User: How does this 71-residue minibinder sit on its target, the manganese transport regulator from Deinococcus?

Starting design: SSARRLRRLRRARRKVMRRLIRHLKRRLRERRRRNPDGDDPITAGIEAFIEFAEEELREDEEEERRARAAQ

Target: MRHQDLTPSTQDYLKHLLDLGEQVTPGRLAQHLQVKPPSVTGKLRHLQQQGLIQHTPYHTITLTETGRTLAQNIQRHHQLLTLYLHQVLGYSIEDAKREAETLEHHISEKLEDRLYALLGQPTEDLTGHPIQQRSSTP

Modelled complex:
């Protein structure tokens, strides 16, 4: 399963679950996303049906191996796109982040490889965090 | 249907990619105006990226054409 086979909204949920890490409850996720809890509950059910998370009522949410791999690849797309838009194309940091959130859902691994090489194989993103390593895709 | 959803996602992707290519071509023209003699790595990198992005766009369009012909 490639990330492009998922809706942008689904991809965003996976990325945010990866960012939050451990001890993620539906309530914490709703707070983070600034949405109502019923919206999160419905999306979590969908994600579980697709095999991307594991969630039992009253327990924390965990990414499956498939869900984690997709989330990591999406995060890597975001990081490389924001670097490129800001450093090469001259977007402000805010505009680079906003545009990257659109573009990241649609680029392929091939195109990402070109970005990575073009940027000189960067090790850190704009905020100094390590660039997410790409995991094997199924 | 799943096929219809995938076609919509592919068209959205192509639209986003075409927008990116236009931005890159604009930036390339700007760099060449400011440094007409410049043969720097950034300009070469932008040129290479445009070529790769256009190739990927063509491949995606071809795949959709083949998928429609099979229906």
């Amino acid at each position: 399963m490639r990330h492009q086979d998922l809706t942008p909204s689904t991809q965003d949920y996976l990325k945010h679950l990866l960012d939050l890490g451990e001890q993620v409850t539906p309530g914490r996720l709703a707070q983070h996303l600034q949405v109502k809890p019923p919206s999160v509950t419905g999306k979590l059910r969908h994600l579980q049906q697709q095999g991307l998370i594991q969630h039992t009522p009253y327990h924390t949410i965990t990414l499956t191996e498939t869900g984690r791999t997709l989330a990591q690849n999406i995060q890597r797309h975001h990081q490389l796109l924001t670097l490129y838009l800001h450093q090469v194309l001259g977007y402000s940091i805010e505009d680079a982040k906003r545009e990257a959130e659109t573009l990241e859902h649609h680029i392929s691994e091939k195109l990402e490889d070109r970005l990575y090489a073009l940027l000189g194989q960067p090790t850190e993103d704009l905020t100094g965090h390590p660039i997410q390593q790409r995991s094997s895709t199924p | 249907s799943s096929a219809r959803r995938l076609r919509r996602l592919r068209r959205a992707r192509r639209k986003v990619m075409r927008r990116l290519i236009r931005h890159l071509k604009r930036r390339l023209r700007e760099r060449r105006r400011r440094n007409p003699d410049g043969d720097d790595p950034i300009t070469a990198g932008i040129e290479a990226f445009i070529e790769f992005a256009e190739e990927e766009l063509r491949e995606d369009e071809e795949e959709e054409r083949r998928a429609r012909a099979a229906q």

Reply: The binder has two helices, and the predictions find no reliable placement for it on the target. All structures and binding changes discussed here come from computation, not from laboratory measurement. Each step makes replacements in the template, meaning the best design so far.

User: Evaluate the effect of R19H on the binder's affinity for the target.

Reply: Predicted affinity decreases. In the binder's first helix, the long, positive Arg19 becomes a shorter, mostly neutral histidine. Neither version settles on the target, so contacts cannot explain the drop. The starting design remains the template.

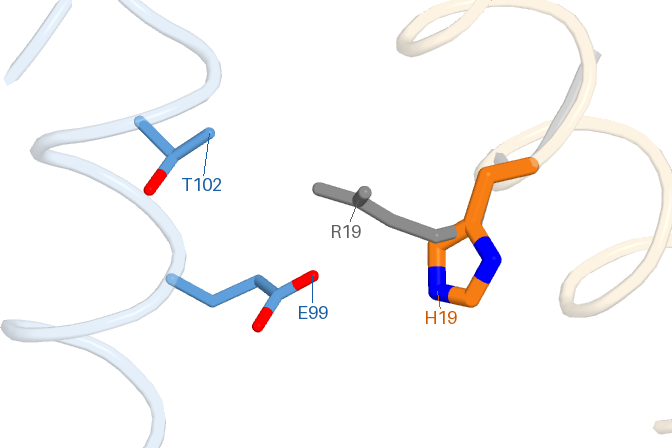
R19H near target Glu99 and Thr102, with the old side chain in gray, the new one in orange and target residues in blue. Here and below, any dashes link polar atoms that lie close in one sampled model; some don't hold up in repeat predictions, and the text doesn't count them.

User: If we swap in F49G, does the binder hold onto the target any differently?

Reply: Yes, it is predicted to hold on better, and this becomes the template. With the Phe49 ring gone from its second helix, the binder takes up a defined position, with Gly49 just grazing target Tyr84. Glycine usually costs a helix some stability, so the likely benefit is room for the two proteins to come together.

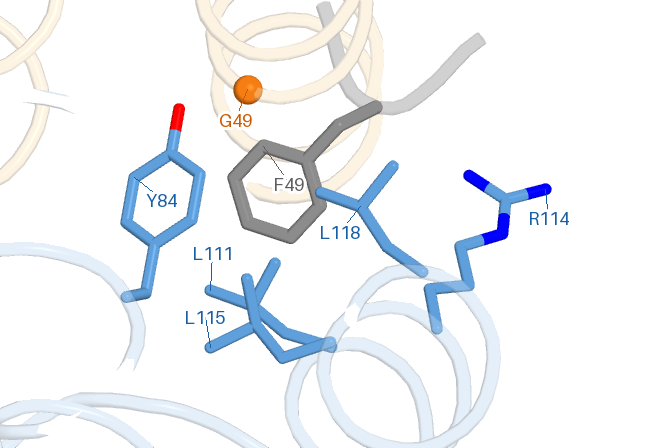
F49G with target Tyr84, Leu111, Arg114, Leu115 and Leu118.

User: What is the expected binding outcome of L6M, F52I and E63M together?

Reply: Probably diminished binding, so the template stays. In it, binder Leu6 rests against target Asp5, binder Phe52 lies on target Leu111, Arg114, Leu115 and Leu118, and binder Glu63 forms a salt bridge with target Arg2. The variant has no dependable placement. Losing the ring on that largely hydrophobic patch could matter, as could losing the charge pair, but this step cannot separate the three replacements.

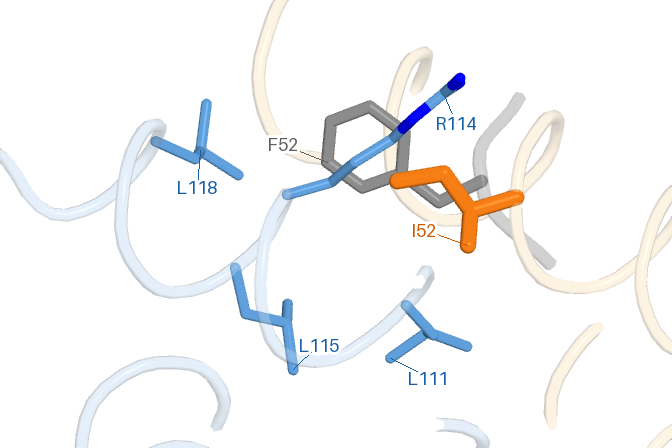
F52I with target Leu111, Arg114, Leu115 and Leu118.

User: Does R13Q make this a better binder?

Reply: No, a far worse one by prediction, and it is dropped. Arg13, in the binder's first helix, lies against target His106 and hydrogen-bonds to its backbone. With glutamine, the binder's position becomes uncertain. Glutamine can also donate hydrogen bonds, so arginine's reach or charge may be what counts.

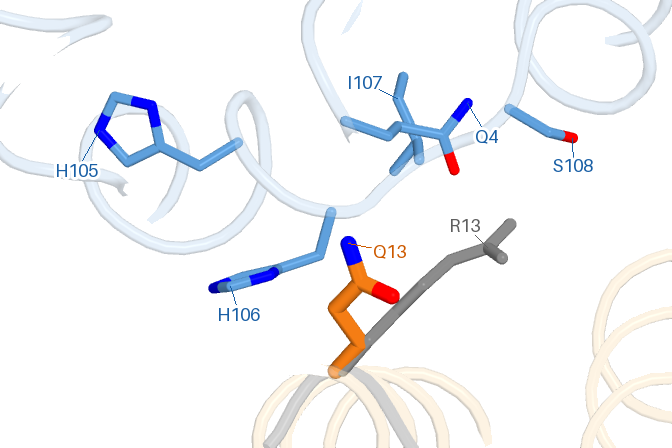
R13Q with target Gln4, His105, His106, Ile107 and Ser108.

User: Do I42Q, E55D and E59Y strengthen binding to the target?

Reply: No, modelled binding stays about the same, and the template is unchanged. All three sit in the binder's second helix. Gln42 brushes target Val88, as isoleucine does. Binder Glu55 pairs with target Lys110 and Arg114, whereas the shorter aspartate keeps only Arg114. Binder Glu59 lies along target Lys110 and forms a salt bridge with it, while tyrosine merely skims target Arg2. The contacts do not explain why these losses cost so little.

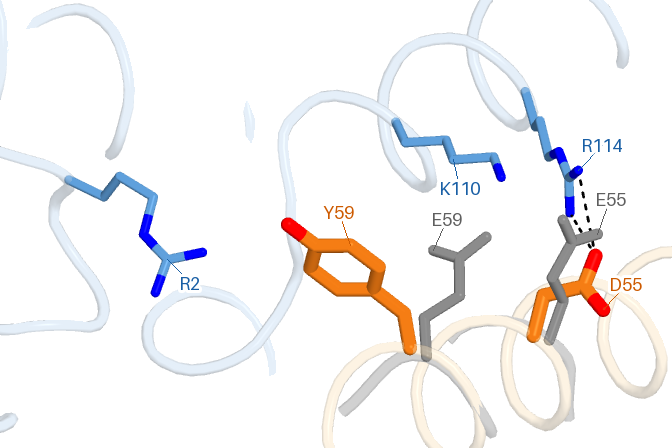
E55D and E59Y with target Arg2, Lys110 and Arg114.

User: Evaluate the combined effect of L9V, R13H and M17I on affinity.

Reply: Computed affinity decreases sharply, and none is kept. In the template's first helix, Leu9 leans on target Thr7, Arg13 engages target His106, and Met17 lightly meets target Ile107. The variant no longer docks convincingly. Given R13Q, losing the arginine is a plausible cause, though valine and isoleucine also branch close to the backbone and suit helices less well.

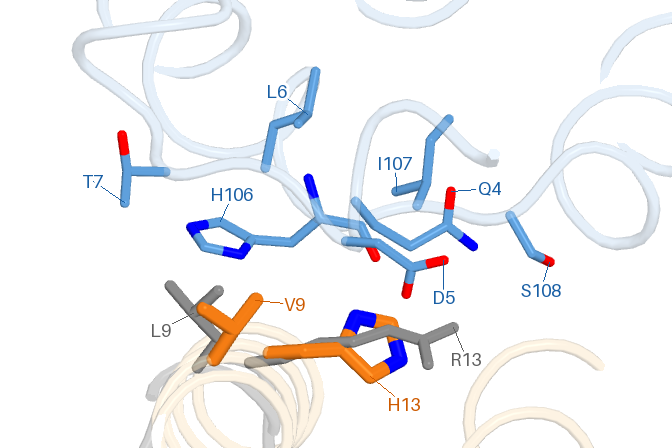
R13H and L9V with target Asp5, Leu6, Thr7, His106 and Ile107.

User: With G45D swapped in, does the binder hold on any differently?

Reply: Yes, it is expected to lose hold, so the template keeps glycine. Binder Gly45, in the second helix, makes a backbone hydrogen bond to target Tyr84. With aspartate, no clear binding arrangement emerges. Such a close approach of the backbone probably leaves little space for a side chain, particularly a charged one that needs water around it.

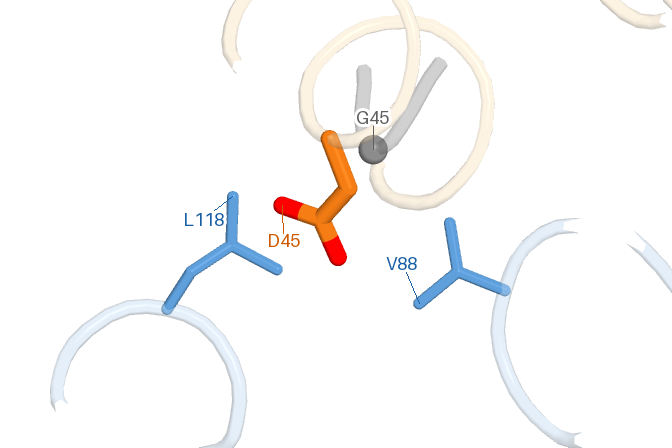
G45D with target Val88 and Leu118.

User: What binding outcome should we expect from R13L?

Reply: Probably much diminished binding, and Arg13 stays in the binder. Leucine favors helices and offers a hydrophobic surface, but its side chain cannot reproduce arginine's hydrogen bond to the backbone of target His106. The variant cannot be placed reliably, which suggests that a greasy side chain is not enough here.

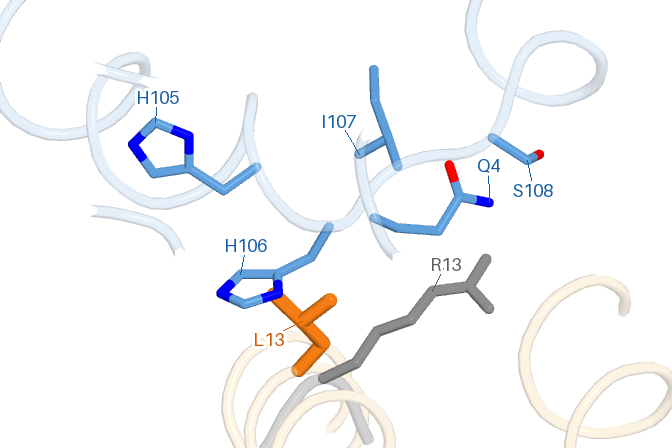
R13L laid onto the template's pose, with target Gln4, His105, His106, Ile107 and Ser108.

User: Does E59Y on its own make a better binder?

Reply: No, the prediction is a worse one, so it is set aside. Binder Glu59 gives up its packing and salt bridge with target Lys110, and the tyrosine finds no lasting partner. Binder Leu9 also comes away from target Thr7. An acid seems useful beside that lysine, though not essential, since the same replacement is tolerated alongside I42Q and E55D, for reasons that are unclear.

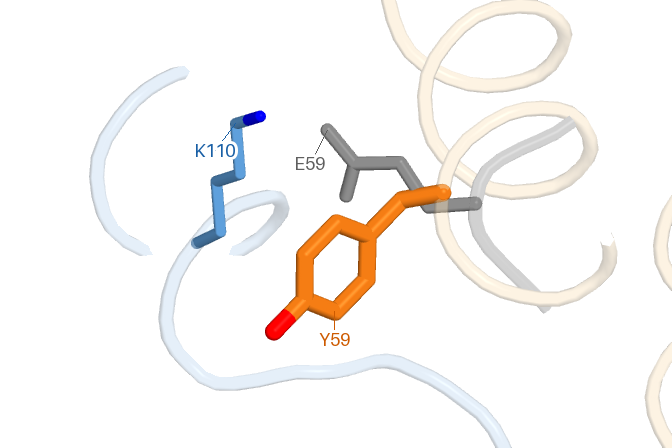
E59Y with target Lys110.

User: Does F52Y strengthen binding?

Reply: Yes, it strengthens predicted binding, and Tyr52 enters the template. The binder's phenylalanine contacts target Leu111, Arg114, Leu115 and Leu118, while tyrosine keeps just Leu111 and Arg114. The contacts alone therefore do not account for the gain. One possibility is that a ring with a polar tip suits this boundary between hydrophobic and charged surface, although no hydrogen bond to the target appears.

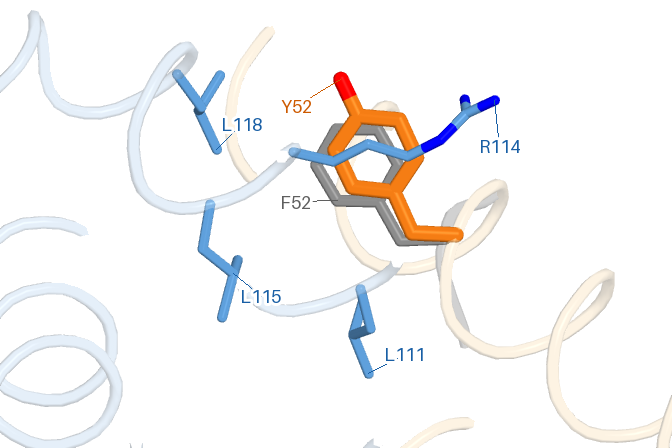
F52Y with target Leu111, Arg114, Leu115 and Leu118.

User: Evaluate what I42R does to affinity.

Reply: It has no discernible effect on computed affinity and is not carried forward. Binder Ile42 only grazes target Val88. Arginine sits more fully against that valine and hydrogen-bonds to the backbone of target Gln87, while binder Arg27 comes to rest on target Tyr91. The cost of ordering a long, flexible side chain may offset the added contacts.

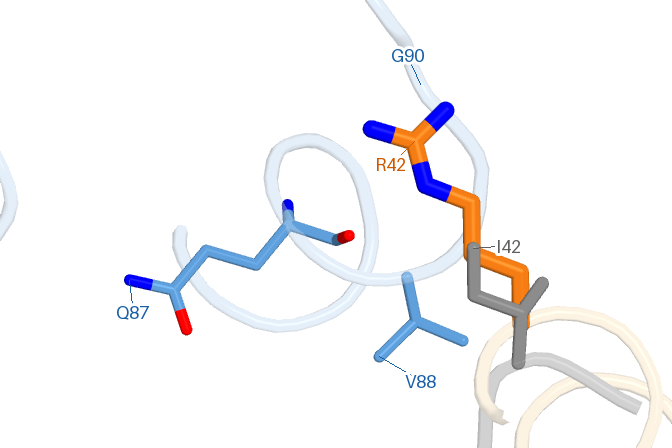
I42R with target Gln87, Val88 and Gly90.

User: If we swap in L20H, does the binder's hold change?

Reply: Yes, it holds on better in the predictions, making this the new template. Leu20, in the binder's first helix, rests on target Leu103. Histidine preserves that contact and adds a hydrogen bond to target Glu99, so its polar ring plausibly serves both neighbors. Elsewhere, binder Leu9 and Arg27 gain contact with target Asp5 and Tyr91 respectively, while binder Ala48 leaves target Leu118.

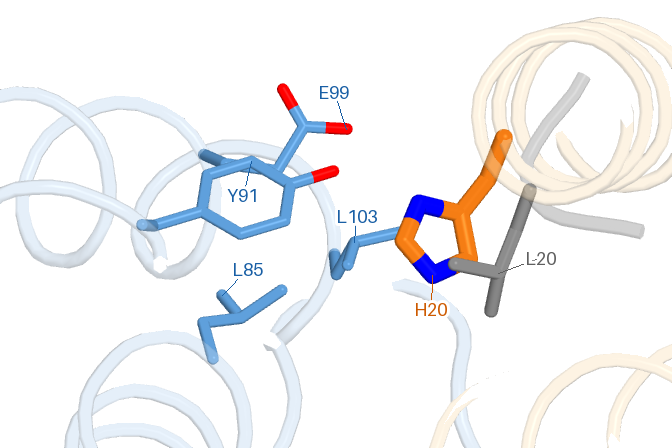
L20H with target Leu85, Tyr91, Glu99 and Leu103.

User: What is the expected outcome of R13D?

Reply: Probably a large loss of binding, so the template stands. A short, negative side chain takes the place of the binder arginine that lies on target His106 and bonds to its backbone, and the binder is left without a settled position. Backbone carbonyls need a hydrogen-bond donor, which charged aspartate lacks. With glutamine, histidine and leucine also faring badly, arginine's combination of length, charge and donor groups looks important.

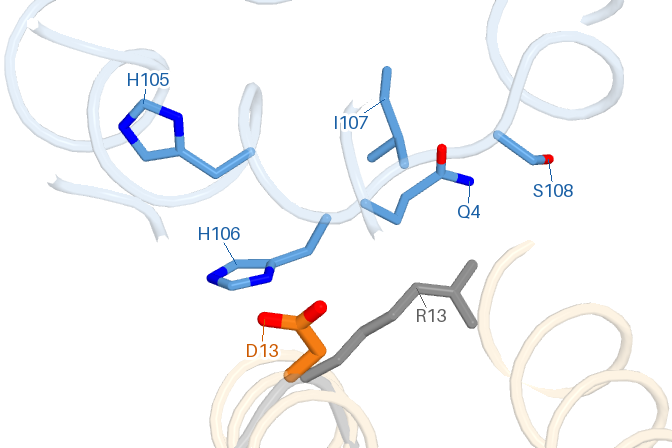
R13D laid onto the template's pose, with target Gln4, His105, His106, Ile107 and Ser108.

User: Do M17L, E47A and E59D make this a better binder?

Reply: Yes, they are predicted to, and all three join the template. Binder Met17 brushes target Leu103 and Leu111, whereas leucine makes no persistent contact. Binder position 47 has no regular partner before or after. Binder Asp59 retains the salt bridge to target Lys110 but loses the packing, which binder Glu55 picks up. Binder Ile42 also settles against target Leu89. Alanine may help by stabilizing the second helix, but no single replacement can take the credit.

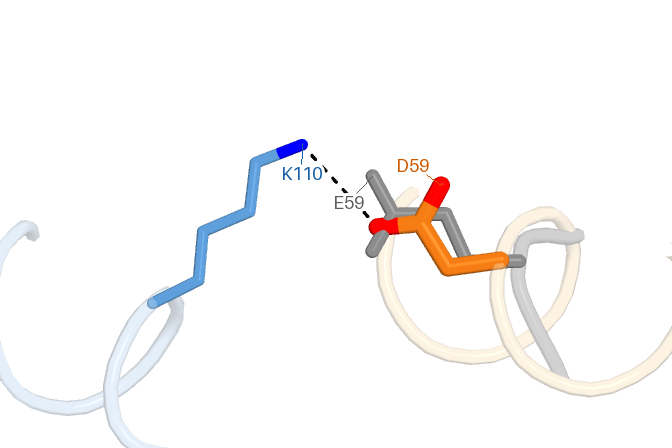
E59D with target Lys110.

User: Does R19K strengthen the binding?

Reply: No, predicted binding stays about the same, and the template retains arginine. Binder Arg19 has only a glancing contact with target Glu99, and lysine has none that lasts. Keeping the positive charge at such a peripheral position presumably disturbs little.

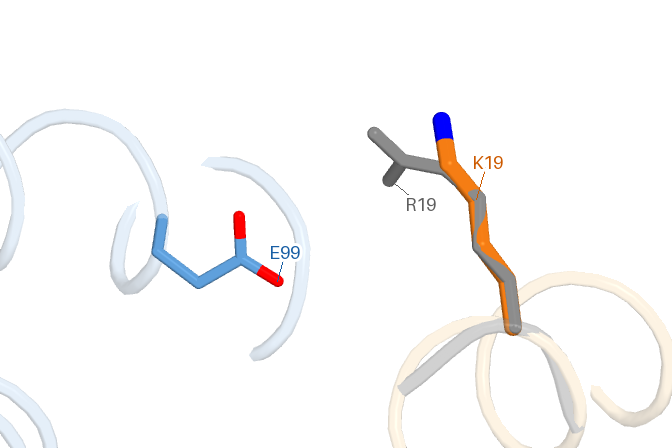
R19K with target Glu99.

User: Evaluate the effect of S2T, L6R and G49F on affinity.

Reply: Predicted affinity decreases greatly, and the replacements are discarded. Binder position 2 has no stable target contact either way. Where binder Leu6 leans on target Asp5, arginine forms a salt bridge with it but also approaches the like charge of target Arg2.

Binder Gly49, which in this template makes a backbone hydrogen bond to target Tyr84, trades that bond for ring contacts with target Tyr84, Leu111 and Leu115. Binder Glu55 stops packing against target Lys110. The earlier gain from F49G suggests that the ring props the helix away from its preferred fit, although the other replacements may contribute.

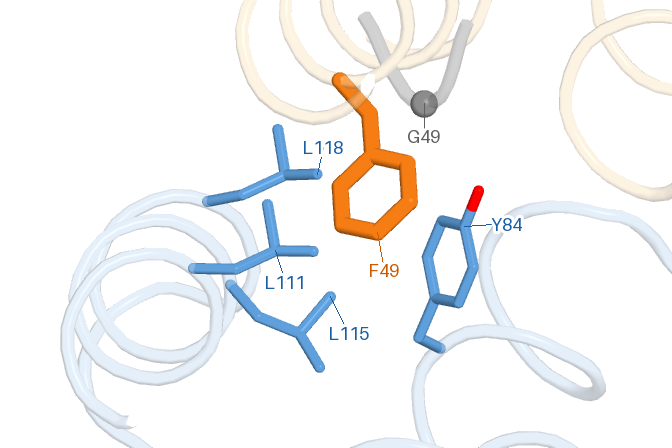
G49F with target Tyr84, Leu111, Leu115 and Leu118.

User: Which design comes out best overall?

Reply: The template carrying M17L, L20H, E47A, F49G, F52Y and E59D. It is predicted to bind far better than the starting design, and its interface is modelled with confidence.

Final design: SSARRLRRLRRARRKVLRRHIRHLKRRLRERRRRNPDGDDPITAGIAAGIEYAEEELRDDEEEERRARAAQ

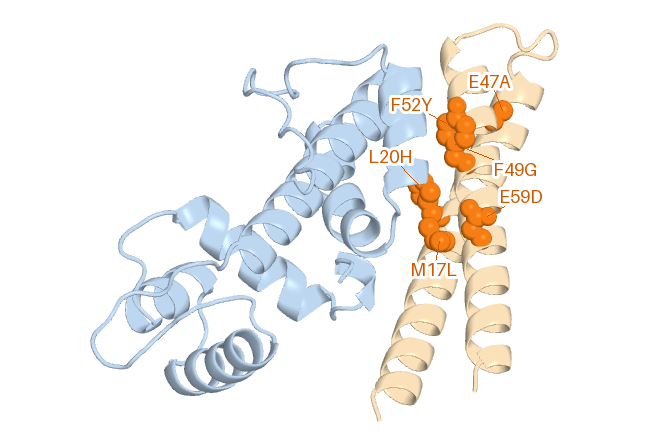
The whole final complex, with the target in pale blue, the binder in pale orange and side chains that differ from the start as orange spheres.

User: What does this target want from a binder?

Reply: On the binder's first helix, the predictions favor arginine at 13 against target His106, and histidine at 20, able both to pack against target Leu103 and to hydrogen-bond to target Glu99. On the second helix, they favor glycine at 45 and 49, where the backbone bonds to target Tyr84, and tyrosine over phenylalanine at 52, against target Leu111 and Arg114.

Around these, binder acids at 55 and 59 pair with target Lys110, and binder Glu63 with target Arg2. Binder Glu56 hydrogen-bonds to target Ser108, binder Ile42 and Ile46 cover target Leu89, and binder Leu6 and Leu9 meet the target's N-terminal stretch. Their individual importance is less certain.

The predictions argue against replacing binder Arg13, putting bulk at 49 or aspartate at 45, or exchanging the acid at 59 for tyrosine on its own. They favor a close fit with matched chemistry over simply adding contacts.